Researcher: What surface does this 93-residue minibinder cover on its target, an archaeal 4Fe-4S dicluster domain-containing protein?

The target sequence is: MAVIKMDVLEILRTESQKCIRCGFCVYVCPSWNAHGKLEYYSPRARVTLIRSMLEENFNINDAIDSLFTCNTCMRCLAECPTGINVADLIIYARHYSLQKINKE

The starting binder is: MSMKEMIKKVKEEIKELAEEMERRNRRRLRREFRRKGKRERRRKEEKQIKKQKQNYIETMEELIEYAEKEGEKMLEKVKRILEARKKILKYIN

Structure prediction before any mutation:
């Protein structure tokens, strides 16, 4: 398992902050469609969770299901007006979440 | 069935599902970008799909190892995630 480097954490923070929550990504997400169209499984929600899990008091278990049910298909990237590659962020976010859960 | 046998089967299923998802993601990507004529971007995104498949396998296996230590509730979460990923297959052509 790769150890999360400081520049990776900065990437997670800066990229997740680009989200304007417009929702253009939601309708194209296979995970969202497969899970009852619940926001928790949308790309927009994943970006929000990624930003939140960098905070000290966030319960990492709350993000695991969402992070690990992303299909990494990049359909949301094509719709994102600010160019967030959520699938790429998921690569780093999964490793970060596991680092945090293993320390707790 | 023993805990070890169950974990072995879940790990095998994770790899099989990851390969199927990769095949479907690649097929969708090829169809989508062929219509748009963006060969260079398609090749970059195909590399990304491969990287993301490896990430999924590695991180799911680490989550299983954590579940072995933490017990039944975490293992059930891993199983739910696996079943949730299977539901996604119907939305990937």
């Amino acid at each position: 398992m790769a150890v999360i480097k400081m520049d990776v954490l900065e990437i997670l923070r800066t990229e997740s902050q680009k989200c304007i929550r417009c929702g253009f990504c939601v309708y194209v997400c296979p995970s969202w469609n497969a899970h009852g169209k619940l926001e928790y499984y949308s790309p927009r929600a994943r970006v929000t969770l990624i930003r939140s899990m960098l905070e000290e008091n966030f319960n990492i278990n709350d993000a695991i299901d969402s992070l690990f049910t992303c299909n990494t298909c990049m359909r949301c990237l094509a719709e994102c007006p600010t160019g967030i590659n959520v699938a790429d962020l998921i690569i780093y976010a999964r490793h970060y979440s596991l680092q945090k859960i293993n320390k707790e | 069935m023993s805990m070890k046998e169950m974990i072995k089967k879940v790990k095998e299923e994770i790899k099989e599902l990851a390969e199927e998802m990769e095949r479907r993601n690649r097929r969708r990507l090829r169809r989508e970008f062929r219509r748009k004529g963006k060969r260079e971007r398609r090749r970059k995104e195909e590399k990304q799909i491969k990287k993301q498949k490896q990430n999924y396998i590695e991180t799911m296996e680490e989550l299983i190892e954590y579940a072995e230590k933490e017990g039944e509730k975490m293992l059930e979460k891993v199983k739910r995630i696996l079943e949730a990923r299977k539901k996604i297959l119907k939305y990937i052509n």

Modeller: Its three helices cover several target helices and a cysteine-bearing loop, a surface mixing hydrophobic, polar and charged side chains. All structures and binding outcomes here come from computational prediction rather than measurement.

Researcher: In binder helix 2, Gln52 rests against target Thr72 and Ile91. Is Q52N likely to hurt the interaction?

Modeller: No, it is predicted to help, so this design becomes the parent, the basis for further edits. Asn52 keeps both contacts and hydrogen-bonds to the backbone of target Thr72. The shorter side chain probably positions its amide better.

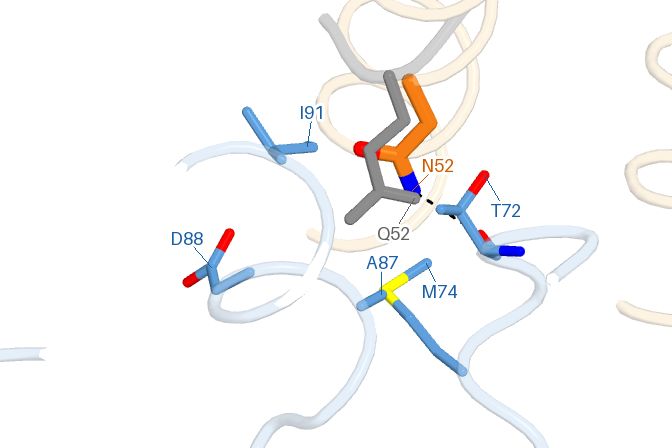
Q52N beside target Thr72 and Ile91, with the old side chain gray, the new one orange and target residues blue. Only one of the repeated predictions is pictured each time, with dashes for its possible hydrogen bonds; the text goes by what most predictions agree on, which may be fewer bonds.

Researcher: Ala84, in binder helix 3, touches target His35 and hydrogen-bonds to it through its own backbone. Your verdict on A84F: tighter, looser or the same?

Modeller: About the same in the prediction, so the parent stays. Phe84 additionally reaches target Ser31, Tyr41 and Thr69, but neighbouring binder residues lose contacts, which may cancel the gain.

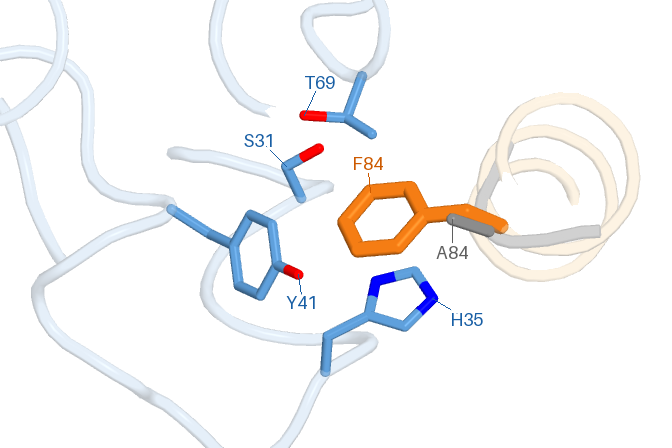
A84F with target Ser31, His35, Tyr41 and Thr69.

Researcher: On the same helix, Ile81 lies against target Ile64, Asp65 and Phe68. Could I81N boost binding?

Modeller: No, it reduces predicted binding and is dropped. Asn81 retains only target Phe68. A polar amide probably covers this largely hydrophobic patch less well.

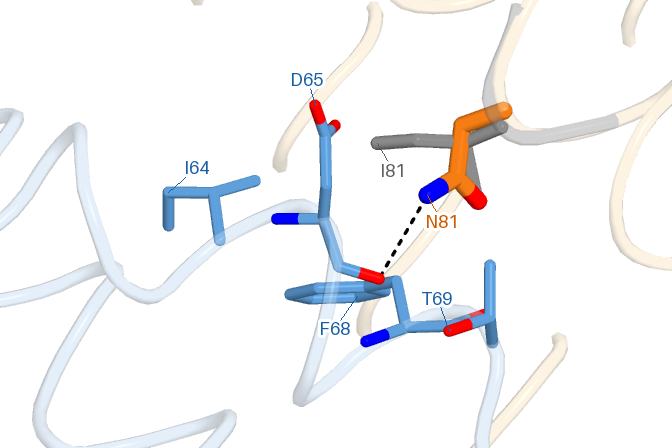
I81N with target Ile64, Asp65 and Phe68.

Researcher: Arg28, in binder helix 1, hydrogen-bonds to the backbone of target Cys73 and lies against target Arg75. Would binding suffer with R28Y?

Modeller: No, predicted binding improves, and this becomes the parent. Tyr28 gives up the hydrogen bond but stays against target Arg75, which binder Ile92 now also touches. Removing repulsion between two positive charges is the likely benefit.

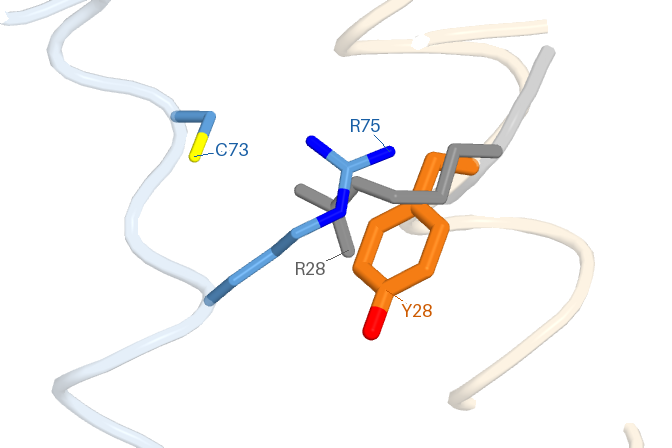
R28Y with target Cys73 and Arg75.

Researcher: Glu62, in binder helix 2, touches target Leu98 and hydrogen-bonds to target Asn102. Does E62Y strengthen or weaken the complex?

Modeller: Neither, as modelled, so the parent stands. Tyr62 keeps both partners and adds target Met1. Other contacts form while binder Ala84 loses target His35, so the changes may balance.

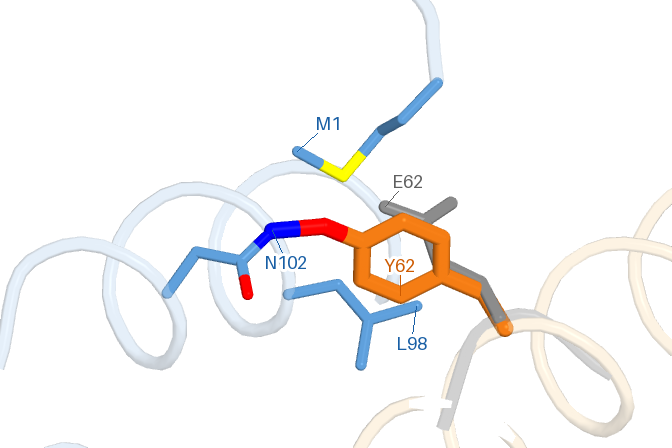
E62Y with target Met1, Leu98 and Asn102.

Researcher: Asn25, in binder helix 1, hydrogen-bonds to Asn71 and touches Cys73 in the target's loop. Is N25Y likely to hurt?

Modeller: Yes, it is predicted to hurt, and Asn25 stays. Tyr25 touches both residues but bonds to the backbone of target Asn71 instead of its side chain. The compact amide seems a better match for this loop.

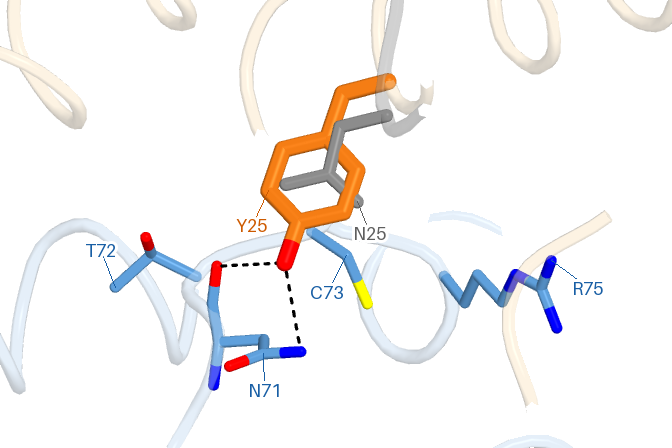
N25Y with target Asn71 and Cys73.

Researcher: Lys77, in binder helix 3, hydrogen-bonds to the backbone of target Asn61 and touches target Ile64. Is K77R tighter, looser or the same?

Modeller: Tighter, by prediction, and it becomes the parent. Arg77 keeps those contacts, adding a hydrogen bond to the side chain of target Asn61 and a salt bridge with target Asp65. Its broad guanidinium group can probably serve several partners at once.

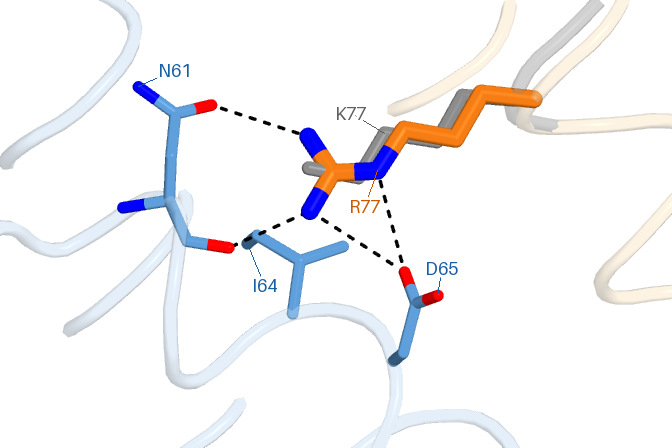
K77R with target Asn61, Ile64 and Asp65.

Researcher: In binder helix 2, Glu45 rests on target Met74, while Glu70 has no consistent partner. Could E45L/E70K boost binding?

Modeller: Yes, a boost is predicted, and both edits join the parent. Leu45 offers target Met74 a hydrophobic neighbour, Lys70 grazes the oppositely charged target Glu104, and binder Lys51 gains a hydrogen bond to target Tyr92. Either edit could be responsible, or both.

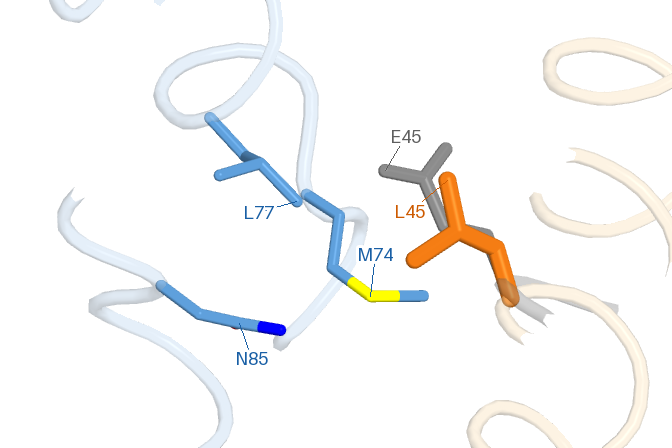
E45L with target Met74, Leu77 and Asn85.

Researcher: Nearby binder Ile49 also touches target Met74. Would binding suffer with I49V?

Modeller: No, it is expected to hold steady, and the parent is unchanged. The shorter Val49 hardly reaches the methionine, suggesting that this contact contributes little.

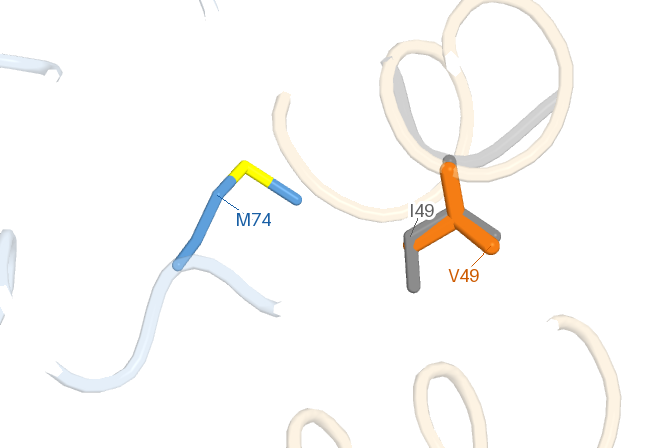
I49V with target Met74.

Researcher: Binder Ala84 still has its contact and backbone hydrogen bond with target His35. Does A84F strengthen or weaken the complex in this parent?

Modeller: Again neither, in the prediction, so Ala84 stays. The ring touches target Ser31, His35, Tyr41 and Thr69, though the hydrogen bond disappears. Covering more surface here apparently brings no net benefit.

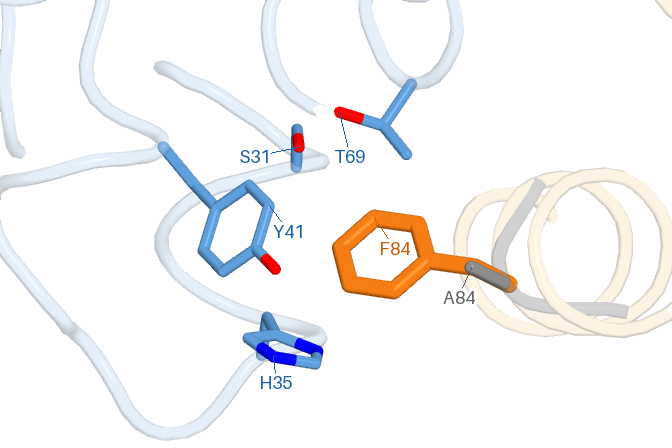
A84F with target Ser31, His35, Tyr41 and Thr69.

Researcher: In binder helix 3, Arg77 engages target Asn61, Ile64 and Asp65, while Lys87 only brushes target Ala34 and His35. Is R77S/K87W likely to hurt?

Modeller: Yes, predicted binding falls sharply, and both are dropped. Trp87 touches target Ala34 and hydrogen-bonds to its backbone, but Ser77 holds no lasting contact. Losing the arginine's network is a plausible cause, though the tryptophan may contribute.

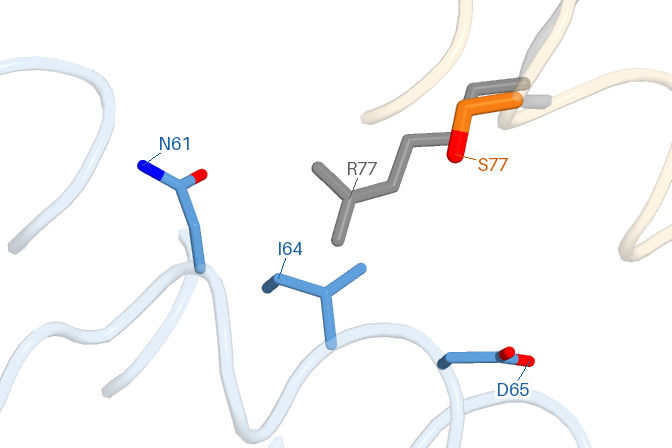
R77S with target Asn61, Ile64 and Asp65.

Researcher: Binder Asn25 now hydrogen-bonds to both backbone and side chain of target Asn71, and touches target Cys73. Your verdict on N25L: tighter, looser or the same?

Modeller: Much looser, as modelled, so the parent stays. Leu25 keeps only the cysteine contact. Leucine is similar in size but its side chain cannot hydrogen-bond, which points to those bonds as the asparagine's main contribution.

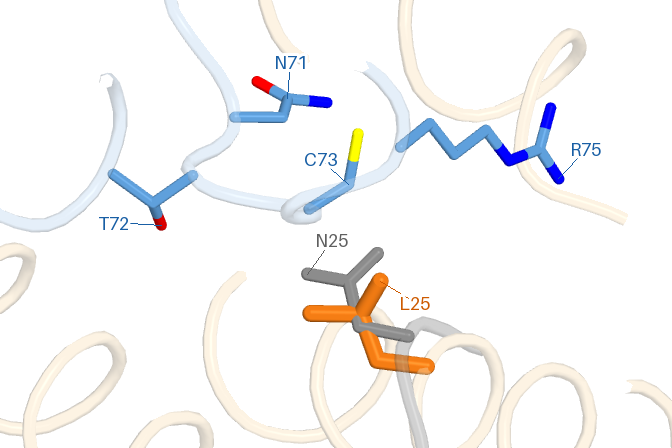
N25L with target Asn71 and Cys73.

Researcher: Binder Tyr28 lies against target Arg75. Could Y28F boost binding?

Modeller: No, predicted binding stays level, and Tyr28 is kept. Phe28 makes the same contact, so the hydroxyl seems dispensable. Either uncharged ring appears to suit the target's arginine.

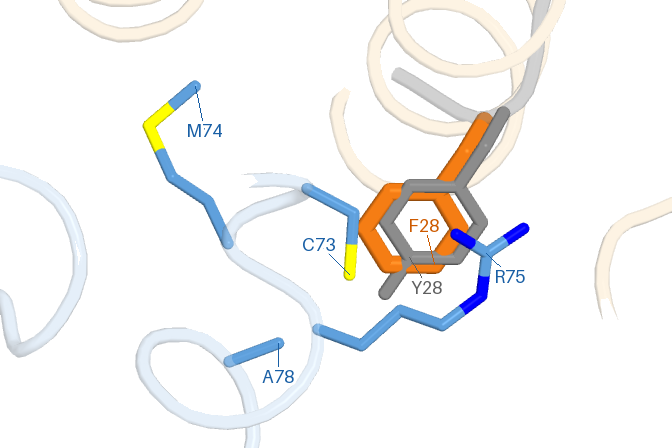
Y28F with target Cys73, Met74 and Arg75.

Researcher: Asn55, in binder helix 2, touches target Ile91 and hydrogen-bonds to its backbone, as well as to target Arg94 and His95. Would binding suffer with N55W?

Modeller: Yes, it is predicted to suffer greatly, and the edit is dropped. Trp55 touches target Met1 and Ile91 without those bonds, and binder Lys51 loses target Ile91 and Tyr92. The bulky indole probably cannot replace a small amide that both donates and accepts hydrogen bonds.

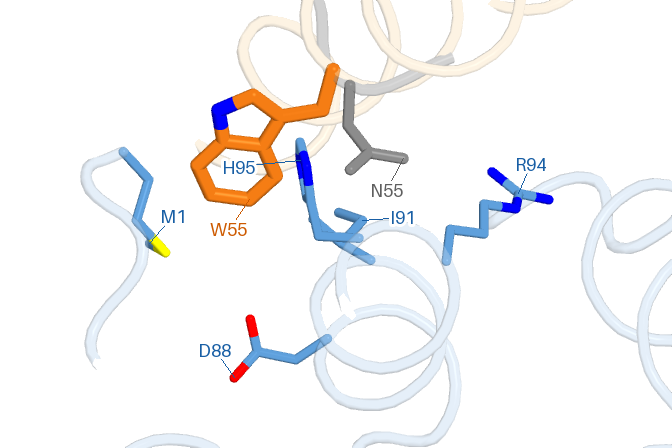
N55W with target Met1, Ile91, Arg94 and His95.

Researcher: Arg85, in binder helix 3, touches target Phe68 and Thr69, hydrogen-bonds to the backbone of target Cys70 and sits near target Arg94. Does R85L strengthen or weaken the complex?

Modeller: It does neither in the prediction, so Arg85 remains. Leu85 touches target Thr69 and Asn71. Relief from charge repulsion may offset the lost hydrogen bond.

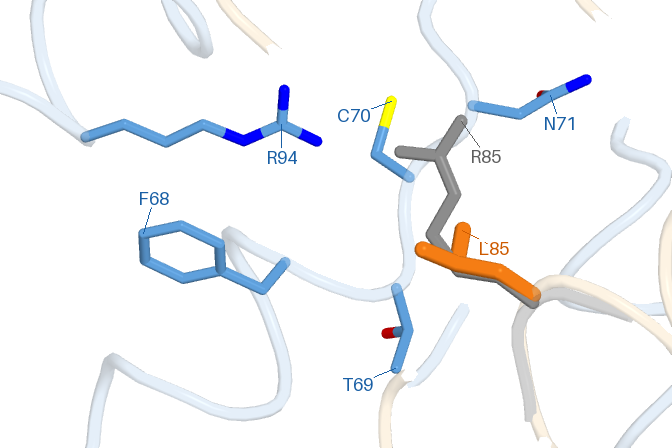
R85L with target Phe68, Thr69, Cys70, Asn71 and Arg94.

Researcher: Lys69, in binder helix 2, has no regular target contact, while binder Ile81 touches target Asp65 and Phe68. Is K69N/I81W likely to hurt?

Modeller: Yes, weaker binding is predicted, and neither is kept. Asn69 also lacks a partner, while Trp81 adds target Ile64 and Thr69 and a hydrogen bond to target Asp65. Those gains don't explain the result. Contacts lost elsewhere might, as might asparagine's low helix propensity.

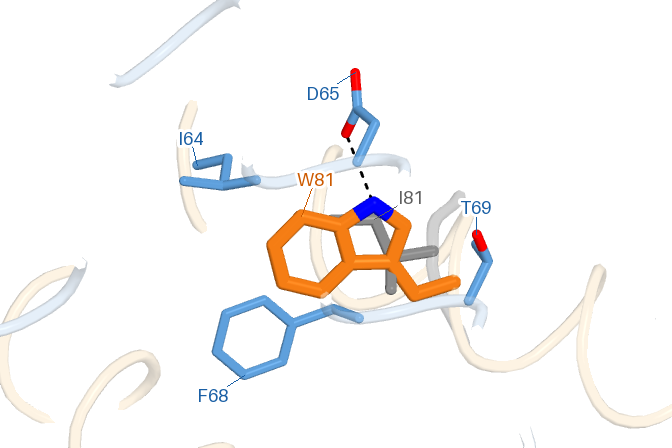
I81W with target Ile64, Asp65, Phe68 and Thr69.

Researcher: Binder Asn25 bonds to target Asn71, and Ile92, in the binder's tail, touches target Pro30 and Arg75. Could N25M/I92Y boost binding?

Modeller: No, predicted binding drops steeply, so the parent stands. Tyr92 keeps both contacts and adds target Cys73, while Met25 touches only that cysteine. Losing the bonds to target Asn71 is the likely cause, as with N25L, although I92Y is not tested alone.

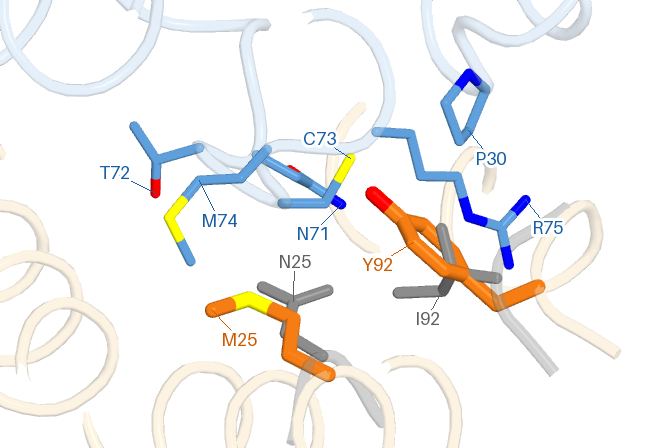
N25M/I92Y with target Pro30, Asn71, Cys73 and Arg75.

Researcher: Leu29, in binder helix 1, has no persistent target contact. Gln48, in helix 2, touches target Met74 and hydrogen-bonds to target Asn85 and Asp88. Would binding suffer with L29F/Q48N?

Modeller: Yes, severely in the prediction, and both are dropped. Phe29 reaches target Cys73, Met74 and Arg75, Asn48 keeps only the methionine, and binder Asn25 loses its bonds to target Asn71. The shorter amide may fall short of its partners, or the ring may disturb the fit against the loop.

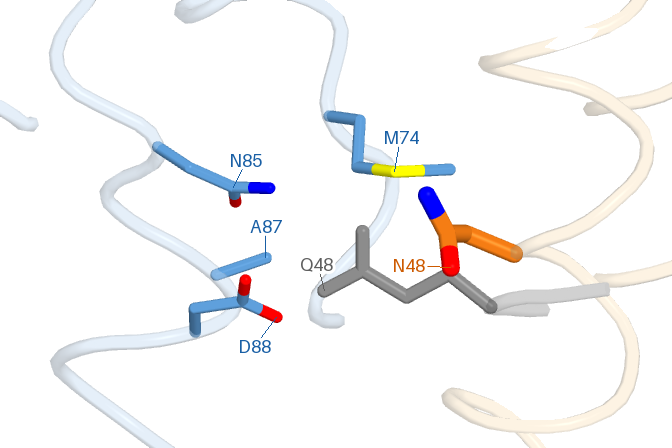
Q48N with target Met74, Asn85 and Asp88.

Researcher: Which design is best overall?

Modeller: The one carrying R28Y/E45L/Q52N/E70K/K77R. It is predicted to bind far better than the start, with a confidently modelled interface.

Its sequence is: MSMKEMIKKVKEEIKELAEEMERRNRRYLRREFRRKGKRERRRKLEKQIKKNKQNYIETMEELIEYAEKKGEKMLERVKRILEARKKILKYIN

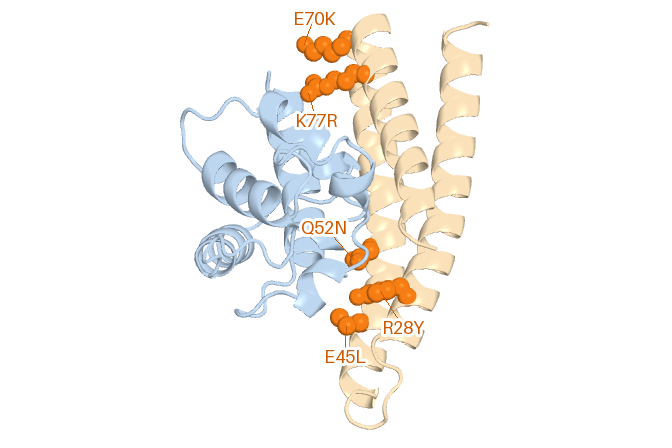
The whole final complex, with the target pale blue, the binder pale orange and side chains that differ from the start as orange spheres.

Researcher: What does this target want from a binder?

Modeller: The predictions favor well-placed binder amides: Asn25 at target Asn71, Asn52 at the backbone of target Thr72, and Asn55 at target Ile91, Arg94 and His95. They also favor Arg77 beside target Asn61 and Asp65, an uncharged ring at position 28 against target Arg75, and hydrophobic Ile81 by target Phe68. Support for binder Leu45, Gln48 and Lys70 comes only from paired edits.

They disfavor trading the amides at binder positions 25 and 55 for hydrophobic or aromatic side chains, a small polar residue at 81, and arginine at 28. Binder positions 49, 62, 84 and 85 tolerate the replacements tried without predicted gain, so extra contact alone is a poor reason to enlarge a side chain.